# Reshaping a minibinder against a chalcone isomerase domain-containing protein

A phenylalanine sits on a loop beside a run of β-strands in this target, a chalcone isomerase domain-containing protein from Oceanospirillaceae. A 79-residue helical minibinder lies against both loop and strands. All structures and binding effects described here come from prediction rather than experiment.

Target sequence: MKKIALLMSLTLYISVAASSETQPDCPMNIQPLNLSGKAASYENFDHEKAEHLVRFDNGDLLLVRYNSVCELGIDITFLSEKGLNDRESRKNTAAWLISLFRNYEEFNQYIDQALQNSPVLENQSFLLSIPDEYSDEEHIVSLTDISVSDGFQSALFKHVMTYSWLPPSDG

Starting binder: RKEYYKKNIEEALEDLEKLEPEYGDEKYQEILDKIREALEIIDENEDEDDDDEDFLNFMVNASANAQSARYMLYILAQQ

Folding the sequences together gives this model.
Amino acid sequence: MKKIALLMSLTLYISVAASSETQPDCPMNIQPLNLSGKAASYENFDHEKAEHLVRFDNGDLLLVRYNSVCELGIDITFLSEKGLNDRESRKNTAAWLISLFRNYEEFNQYIDQALQNSPVLENQSFLLSIPDEYSDEEHIVSLTDISVSDGFQSALFKHVMTYSWLPPSDG
Amino acid sequence: RKEYYKKNIEEALEDLEKLEPEYGDEKYQEILDKIREALEIIDENEDEDDDDEDFLNFMVNASANAQSARYMLYILAQQ
């Protein structure tokens, strides 16, 4: 009598179940976003497009797009007026965006080392490709000065950083 | 690479065109025209094997600009 219900509850709290499904690596769960302690004034998830949209209190915007059938790719766009003005901010933001795709200790250490060693982060505009440690895929980070004096975008934002996880070119 | 960014830009343009009747001012049309020009450039290079970092950077920037425009209109539509 006393032993049945408690044991079932206990096994559900261990995250072992997250890794025991079939061989296709389709992450089926869309996780809550880790906003890294940033205060958000608006947050929405569009189920039909598989997109998170976040507006932060300081006016910054984040869009996270998933492949809704199978997470074969992720495309993250972060727009900021002033939040990407120095190397440390660019490094920390890139690490944060990448962590929205994958966030575990060994991966984080690899990404942090790759970003620390990347001289392009000194620039206000760049493209950075980080090869994945265990696959032939790549992590692409870009920083673009939105060209910008002419559009309604330039009234609110100056810089856009993106993260994309891409399959190999010939794949 | 080309197919991925082309698809991203086309999806952003499709969403932007759906919103045009509600937000069609001169700057909006100018942004649409720039996105269409980027797609034409990508199409003109569709058959070339392009490992050039400058072309990759062009495609990444065009995709980022297109998605940024879609974001801003999406936020304005929420008001």

The binder's first helix meets the target's Arg65, Asp75 and Leu166. Its second helix touches the loop phenylalanine, Phe152, and its third supplies most of the remaining contacts. Each mutant is built on and compared with the working design, the best one so far.

## Asn8→Arg + Ala64→Asn

Predicted affinity rises sharply. In the binder's first helix, Asn8 hydrogen-bonds to the target's Arg65 and Asp75, whereas arginine forms a salt bridge with Asp75, despite lying near the positive Arg65. In the third helix, Ala64 only packs against the target's Val160. Asparagine keeps that contact and adds hydrogen bonds to Ser142 and Thr144, whose hydroxyls suit an amide.

Either mutation could account for the gain, and both enter the working design.

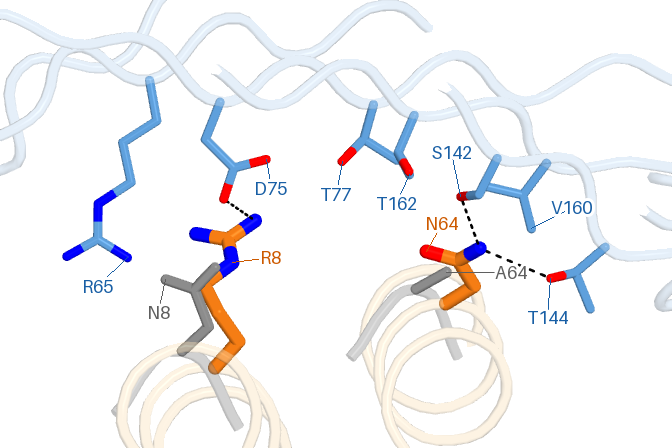
Ala64→Asn and Asn8→Arg, with old side chains in gray, new ones in orange, and target residues including Arg65, Asp75, Ser142 and Thr144 in blue. Each close-up shows one of several predicted models, with close polar atoms joined by dashes; the text counts only contacts that most of the models share.

## Ile31→Ala + Ser68→Ala

Computed binding is about the same. In the second helix, Ile31 rests on the target's Gly151 and Phe152, while alanine touches Val148 instead. Position 68, in the third helix, exchanges the target's Leu79 for Ile146. These smaller side chains seem to trade one modest contact for another, and the working design stands.

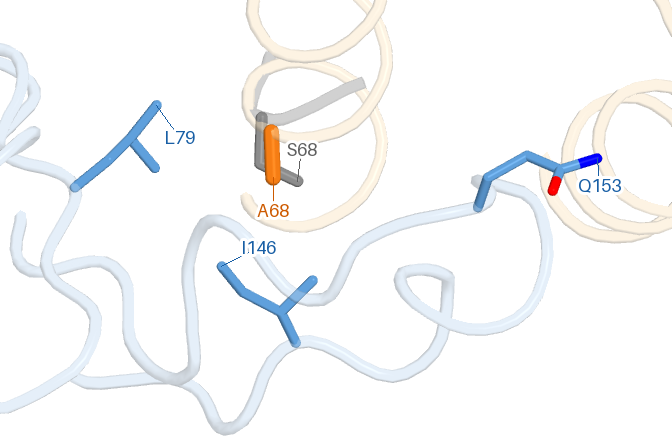
Ser68→Ala with the target's Leu79, Ile146 and Gln153.

## Arg8→Tyr + Glu30→His

Predicted affinity holds roughly steady. Tyrosine gives up the salt bridge to the target's Asp75 but packs against it and Arg65, while His30 in the second helix only grazes the target's Asp150 and Gly151. The binder also shifts position. New packing and relief of charge repulsion may offset the lost bridge, but neither mutation is kept.

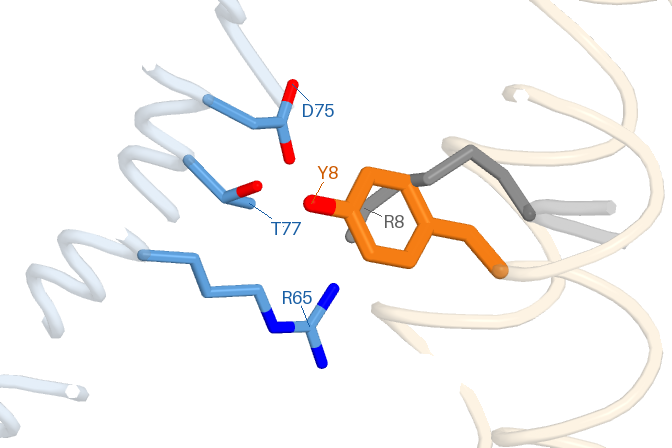
Arg8→Tyr with the target's Arg65, Asp75 and Thr77.

## Arg8→Glu + Ser68→Phe

Computed binding goes down steeply, and the mutant cannot be placed on the target with confidence. Glutamate would set a negative charge beside the target's Asp75, and phenylalanine may be too large for the space serine occupies against Leu79. Without a reliable structure, both explanations are conjecture. The pair is dropped.

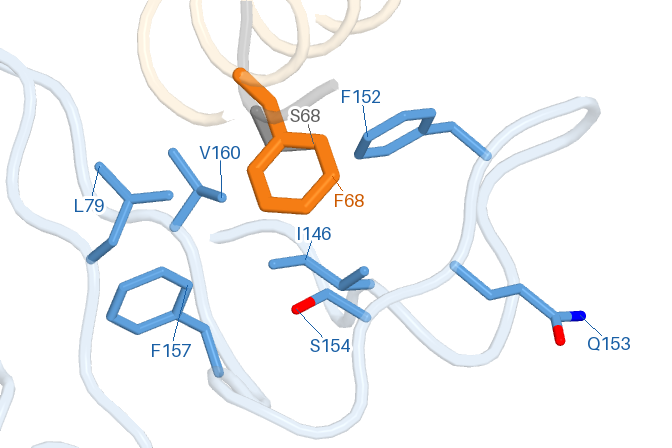
Ser68→Phe with target residues including Leu79, Ile146, Phe157 and Val160.

## Tyr4→Leu + Tyr28→Phe

There is little change in predicted affinity. In the first helix, leucine preserves Tyr4's packing on the target's Leu166 but loses its hydrogen bond to Asp75, suggesting that this bond is dispensable. Neither ring at binder position 28 makes a consistent target contact here. The working design keeps both tyrosines.

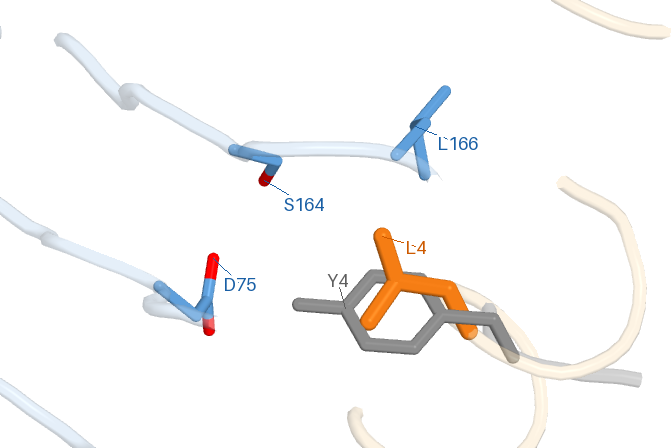
Tyr4→Leu with the target's Asp75, Ser164 and Leu166.

## Met72→Glu

Predicted affinity rises. Met72, in the third helix, packs against the target loop at Phe152, Gln153, Leu156 and Phe157. Glutamate keeps the Leu156 contact and hydrogen-bonds to Ser154, which methionine does not do.

The binder's second helix also engages more closely: Lys27 bonds to the backbone of the target's Gln153, and Lys34 and Ile35 pack on Phe152. A polar partner appears to suit this loop despite its hydrophobic residues. Glu72 joins the working design.

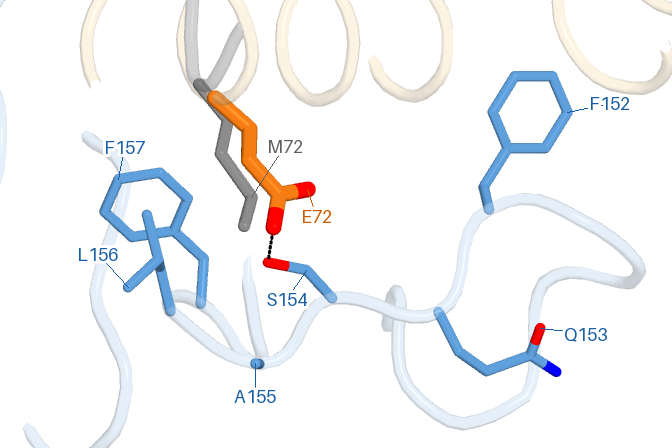
Met72→Glu with the target loop from Phe152 to Phe157.

## Asn64→Met

Computed binding goes down sharply, with no dependable placement of the binder. Methionine is longer than asparagine and cannot reproduce its hydrogen bonds to the target's Ser142 and Thr144. This spot probably needs a compact side chain, preferably a polar one. Asn64 stays.

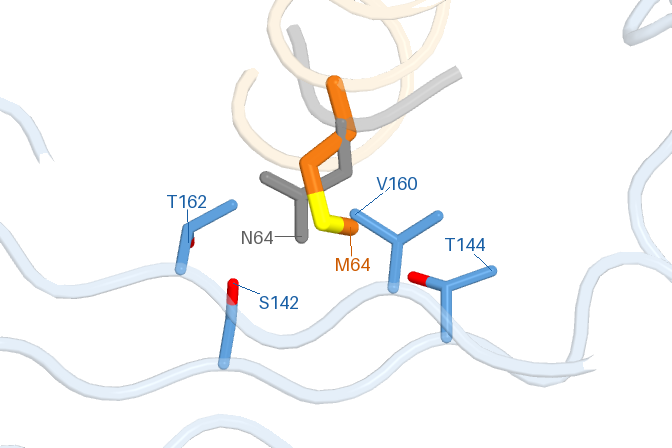
Asn64→Met with the target's Ser142, Thr144, Val160 and Thr162.

## Tyr71→Lys

This mutant brings a large fall in predicted affinity. Tyr71, in the third helix, covers the target's Leu61, Leu63 and Leu79. Lysine reaches only Leu61 and Leu63, and the binder's Lys34 and Ile35 lose contacts with the target loop. A thin, charged chain is likely a poor substitute for a broad ring on this leucine patch, and Tyr71 is retained.

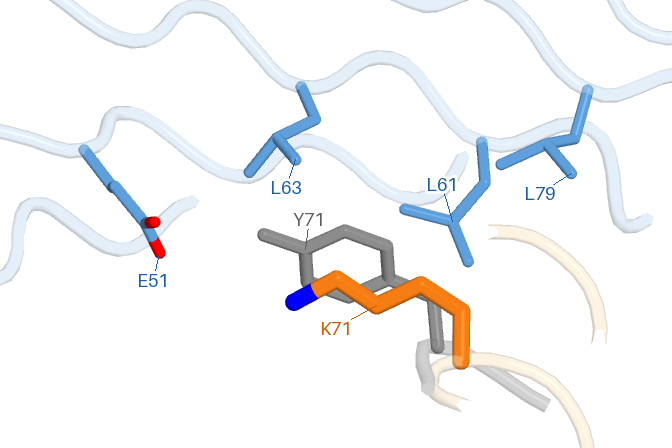
Tyr71→Lys with the target's Glu51, Leu61, Leu63 and Leu79.

## Asn65→Phe

Computed binding goes down. The binder's Asn65, in the third helix, hydrogen-bonds to the target's Ser149 and packs on Phe152. Phenylalanine merely rests against Ser149, and the binder's Lys27, Lys34 and Ile35 all lose loop contacts. In this design, the substitution seems to disturb how the loop sits against the second helix, and it is not adopted.

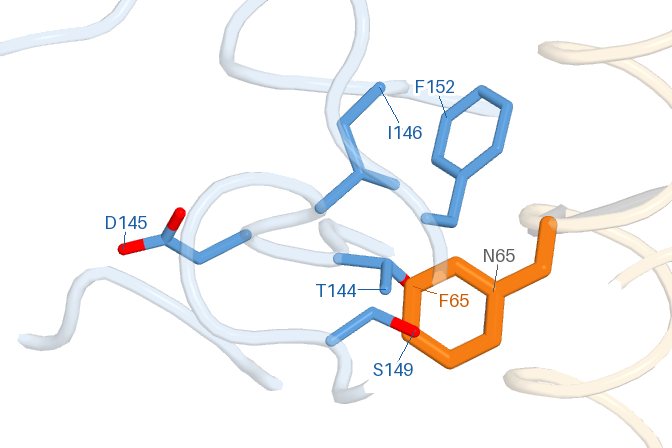
Asn65→Phe with target residues including Ile146, Ser149 and Phe152.

## Glu11→Gln

Predicted affinity falls. Glu11, in the first helix, forms a salt bridge with the target's Arg65, and glutamine replaces it with a hydrogen bond and packing. Because the two side chains are nearly the same shape, the loss points to the value of the negative charge. Glu11 remains.

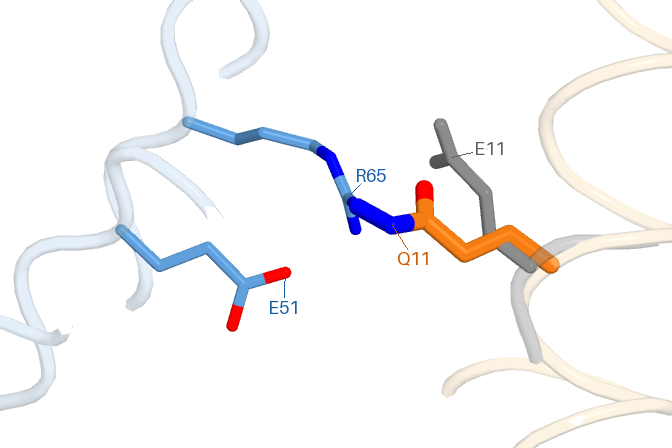
Glu11→Gln with the target's Glu51 and Arg65.

## Lys34→Leu + Val60→Leu

The pair sends computed binding far down. Lys34 forms a salt bridge with the target's Asp150 and lies along Gly151 and Phe152, whereas leucine hardly reaches Asp150. In the third helix, Leu60 keeps valine's contact with the target's Leu127 and adds Ser142. Losing the lysine is the likelier cause, though this mutant cannot separate the two. It is set aside.

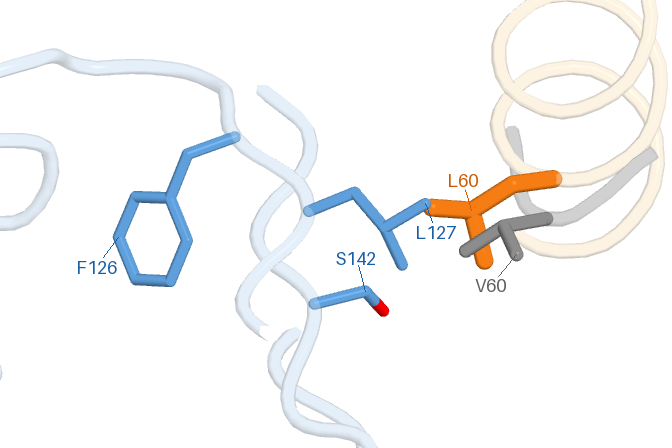
Val60→Leu with the target's Phe126, Leu127 and Ser142.

## Asn65→Ile

Predicted affinity falls. Isoleucine loses the hydrogen bond to the target's Ser149 and only brushes Thr144, Ile146 and Ser149. As with phenylalanine at this position, the binder's Lys34 and Ile35 come away from the target's Phe152. Asparagine may be supporting this particular arrangement of the loop, and it stays in the working design.

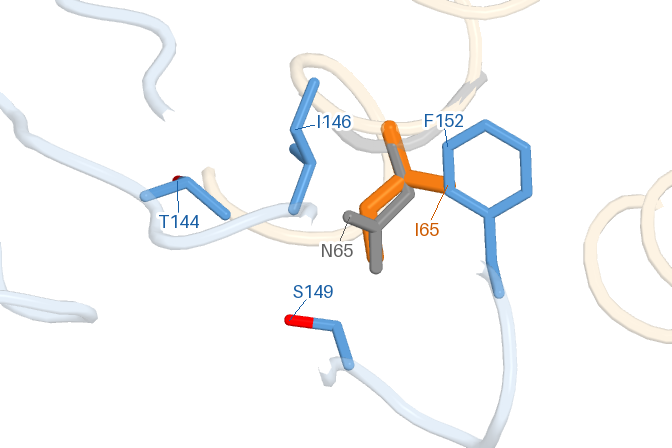
Asn65→Ile with the target's Thr144, Ile146, Ser149 and Phe152.

## Ala66→Met + Glu72→Phe

Computed binding goes down by a wide margin. In the third helix, Met66 packs on the target's Phe152, which alanine scarcely touches. Phe72 keeps the contact with the target's Leu156 but loses the hydrogen bond to Ser154, and the binder's Lys27 lets go of the loop backbone. This fits the earlier preference for glutamate over methionine at 72, although Met66 may share the blame. Neither is carried forward.

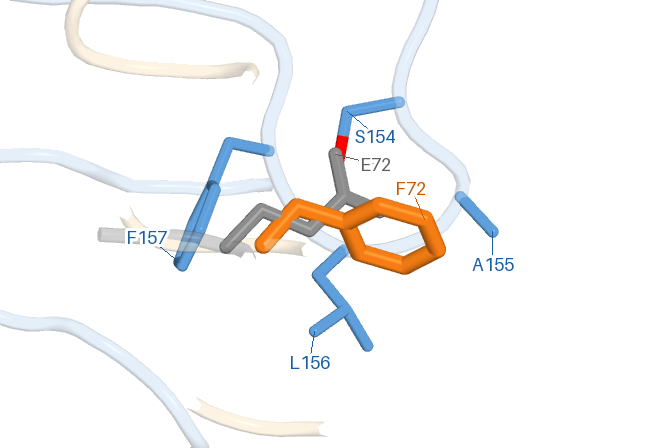
Glu72→Phe with the target's Ser154, Ala155, Leu156 and Phe157.

## Arg1→Lys + Ile31→Ala

Computed binding goes up. At the binder's N-terminus, Arg1 forms a salt bridge with the target's Glu138 and touches Leu166, while lysine packs on Ile140 instead.

Ala31 still touches the target's Phe152, but the ring's other partners change: it leaves the binder's Lys34, Ile35 and Asn65 and meets Lys27, Tyr28 and Glu72. The smaller residue may let the ring settle differently. However, Ala31 brought no gain when paired with Ala68, so it cannot be credited alone. Both mutations enter the working design.

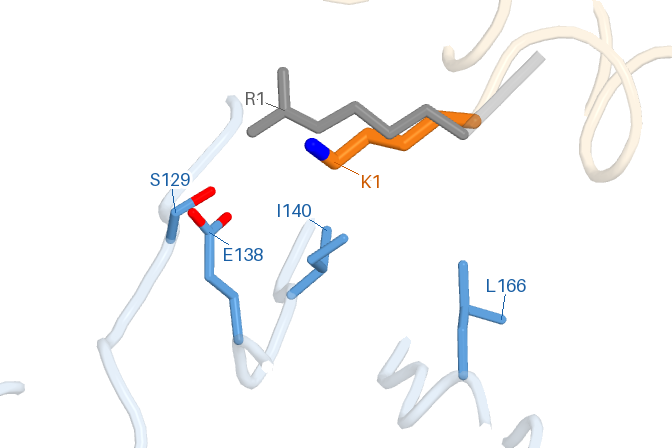
Arg1→Lys with the target's Ser129, Glu138, Ile140 and Leu166.

## Val60→Leu + Asn65→Ile

Predicted affinity rises. Leu60 packs on the target's Ser142 in place of valine's contact with Leu127, which the binder's Glu53 now touches. Ile65 packs against the target's Ser149 instead of hydrogen-bonding to it. The binder's Tyr5 also gains a hydrogen bond to the target's Ser164 and packing on Leu166.

Each mutation has already appeared in a poorer mutant, but the surroundings now differ. Leu60 has Lys34 intact, and the Phe152 contacts that Ile65 disrupted earlier are already gone, which may make asparagine easier to replace. The pair is kept, with their separate contributions unknown.

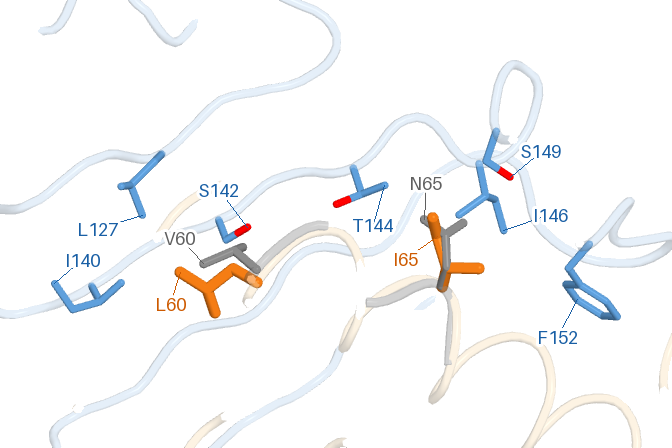
Asn65→Ile and Val60→Leu with target residues including Leu127, Ser142, Ser149 and Phe152.

## Glu11→Arg + Ala69→Val

Computed binding goes down sharply. Arg11 replaces the salt bridge to the target's Arg65 with a meeting of positive charges, and the binder's Arg8 moves away from Arg65. In the third helix, Val69 packs on the target's Phe152, as alanine does. Given the loss with Gln11, charge reversal is the likelier cause, though valine is untested alone. The working design is unchanged.

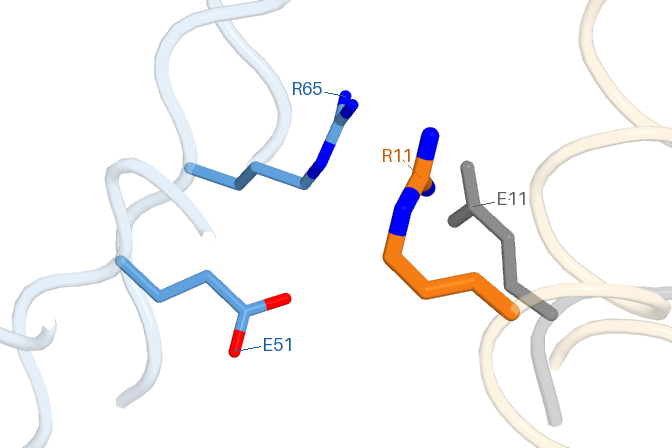
Glu11→Arg with the target's Glu51 and Arg65.

## The resulting design

The best design carries Arg1→Lys + Asn8→Arg + Ile31→Ala + Val60→Leu + Ala64→Asn + Asn65→Ile + Met72→Glu. Its predicted affinity is far above that of the start, and its interface is modelled with confidence. In this model, Lys1 forms a salt bridge with the target's Glu138, and Asn64 also hydrogen-bonds to the target's Thr162.

Final binder: KKEYYKKRIEEALEDLEKLEPEYGDEKYQEALDKIREALEIIDENEDEDDDDEDFLNFMLNASNIAQSARYELYILAQQ

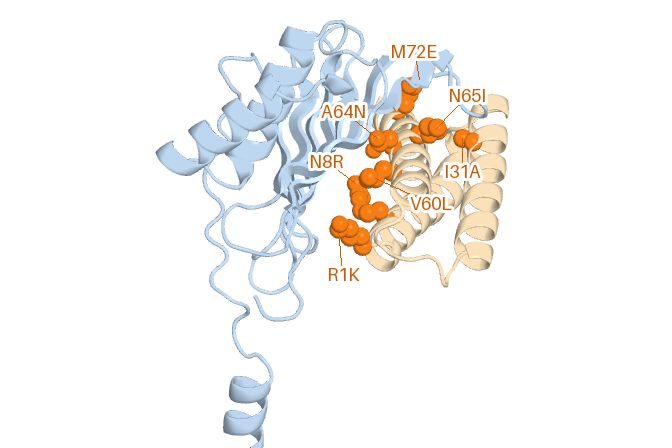
The final complex, with the target in pale blue, the binder in pale orange, and side chains that differ from the start as orange spheres.

## What this target wants from a binder

Single mutations give the clearest guidance. The predictions favor a compact amide at binder position 64 for the target's Ser142 and Thr144, and an aromatic ring at 71 over Leu61 and Leu63. They also favor glutamate at 11, opposite the target's Arg65, and at 72, beside Ser154.

Paired mutations more tentatively support arginine at binder position 8 near the target's Asp75, although tyrosine is tolerated, and lysine at 34 beside the loop. Around the target's Phe152, the fit seems to depend on several residues together: Ile65 is unfavorable alone but belongs to the best design alongside Lys1, Ala31 and Leu60.

The predictions argue against methionine at binder position 64, lysine at 71, phenylalanine at 65 and removal of the negative charge at 11. On less direct evidence, they also discourage an acid at 8, leucine at 34 and phenylalanine at 68 or 72.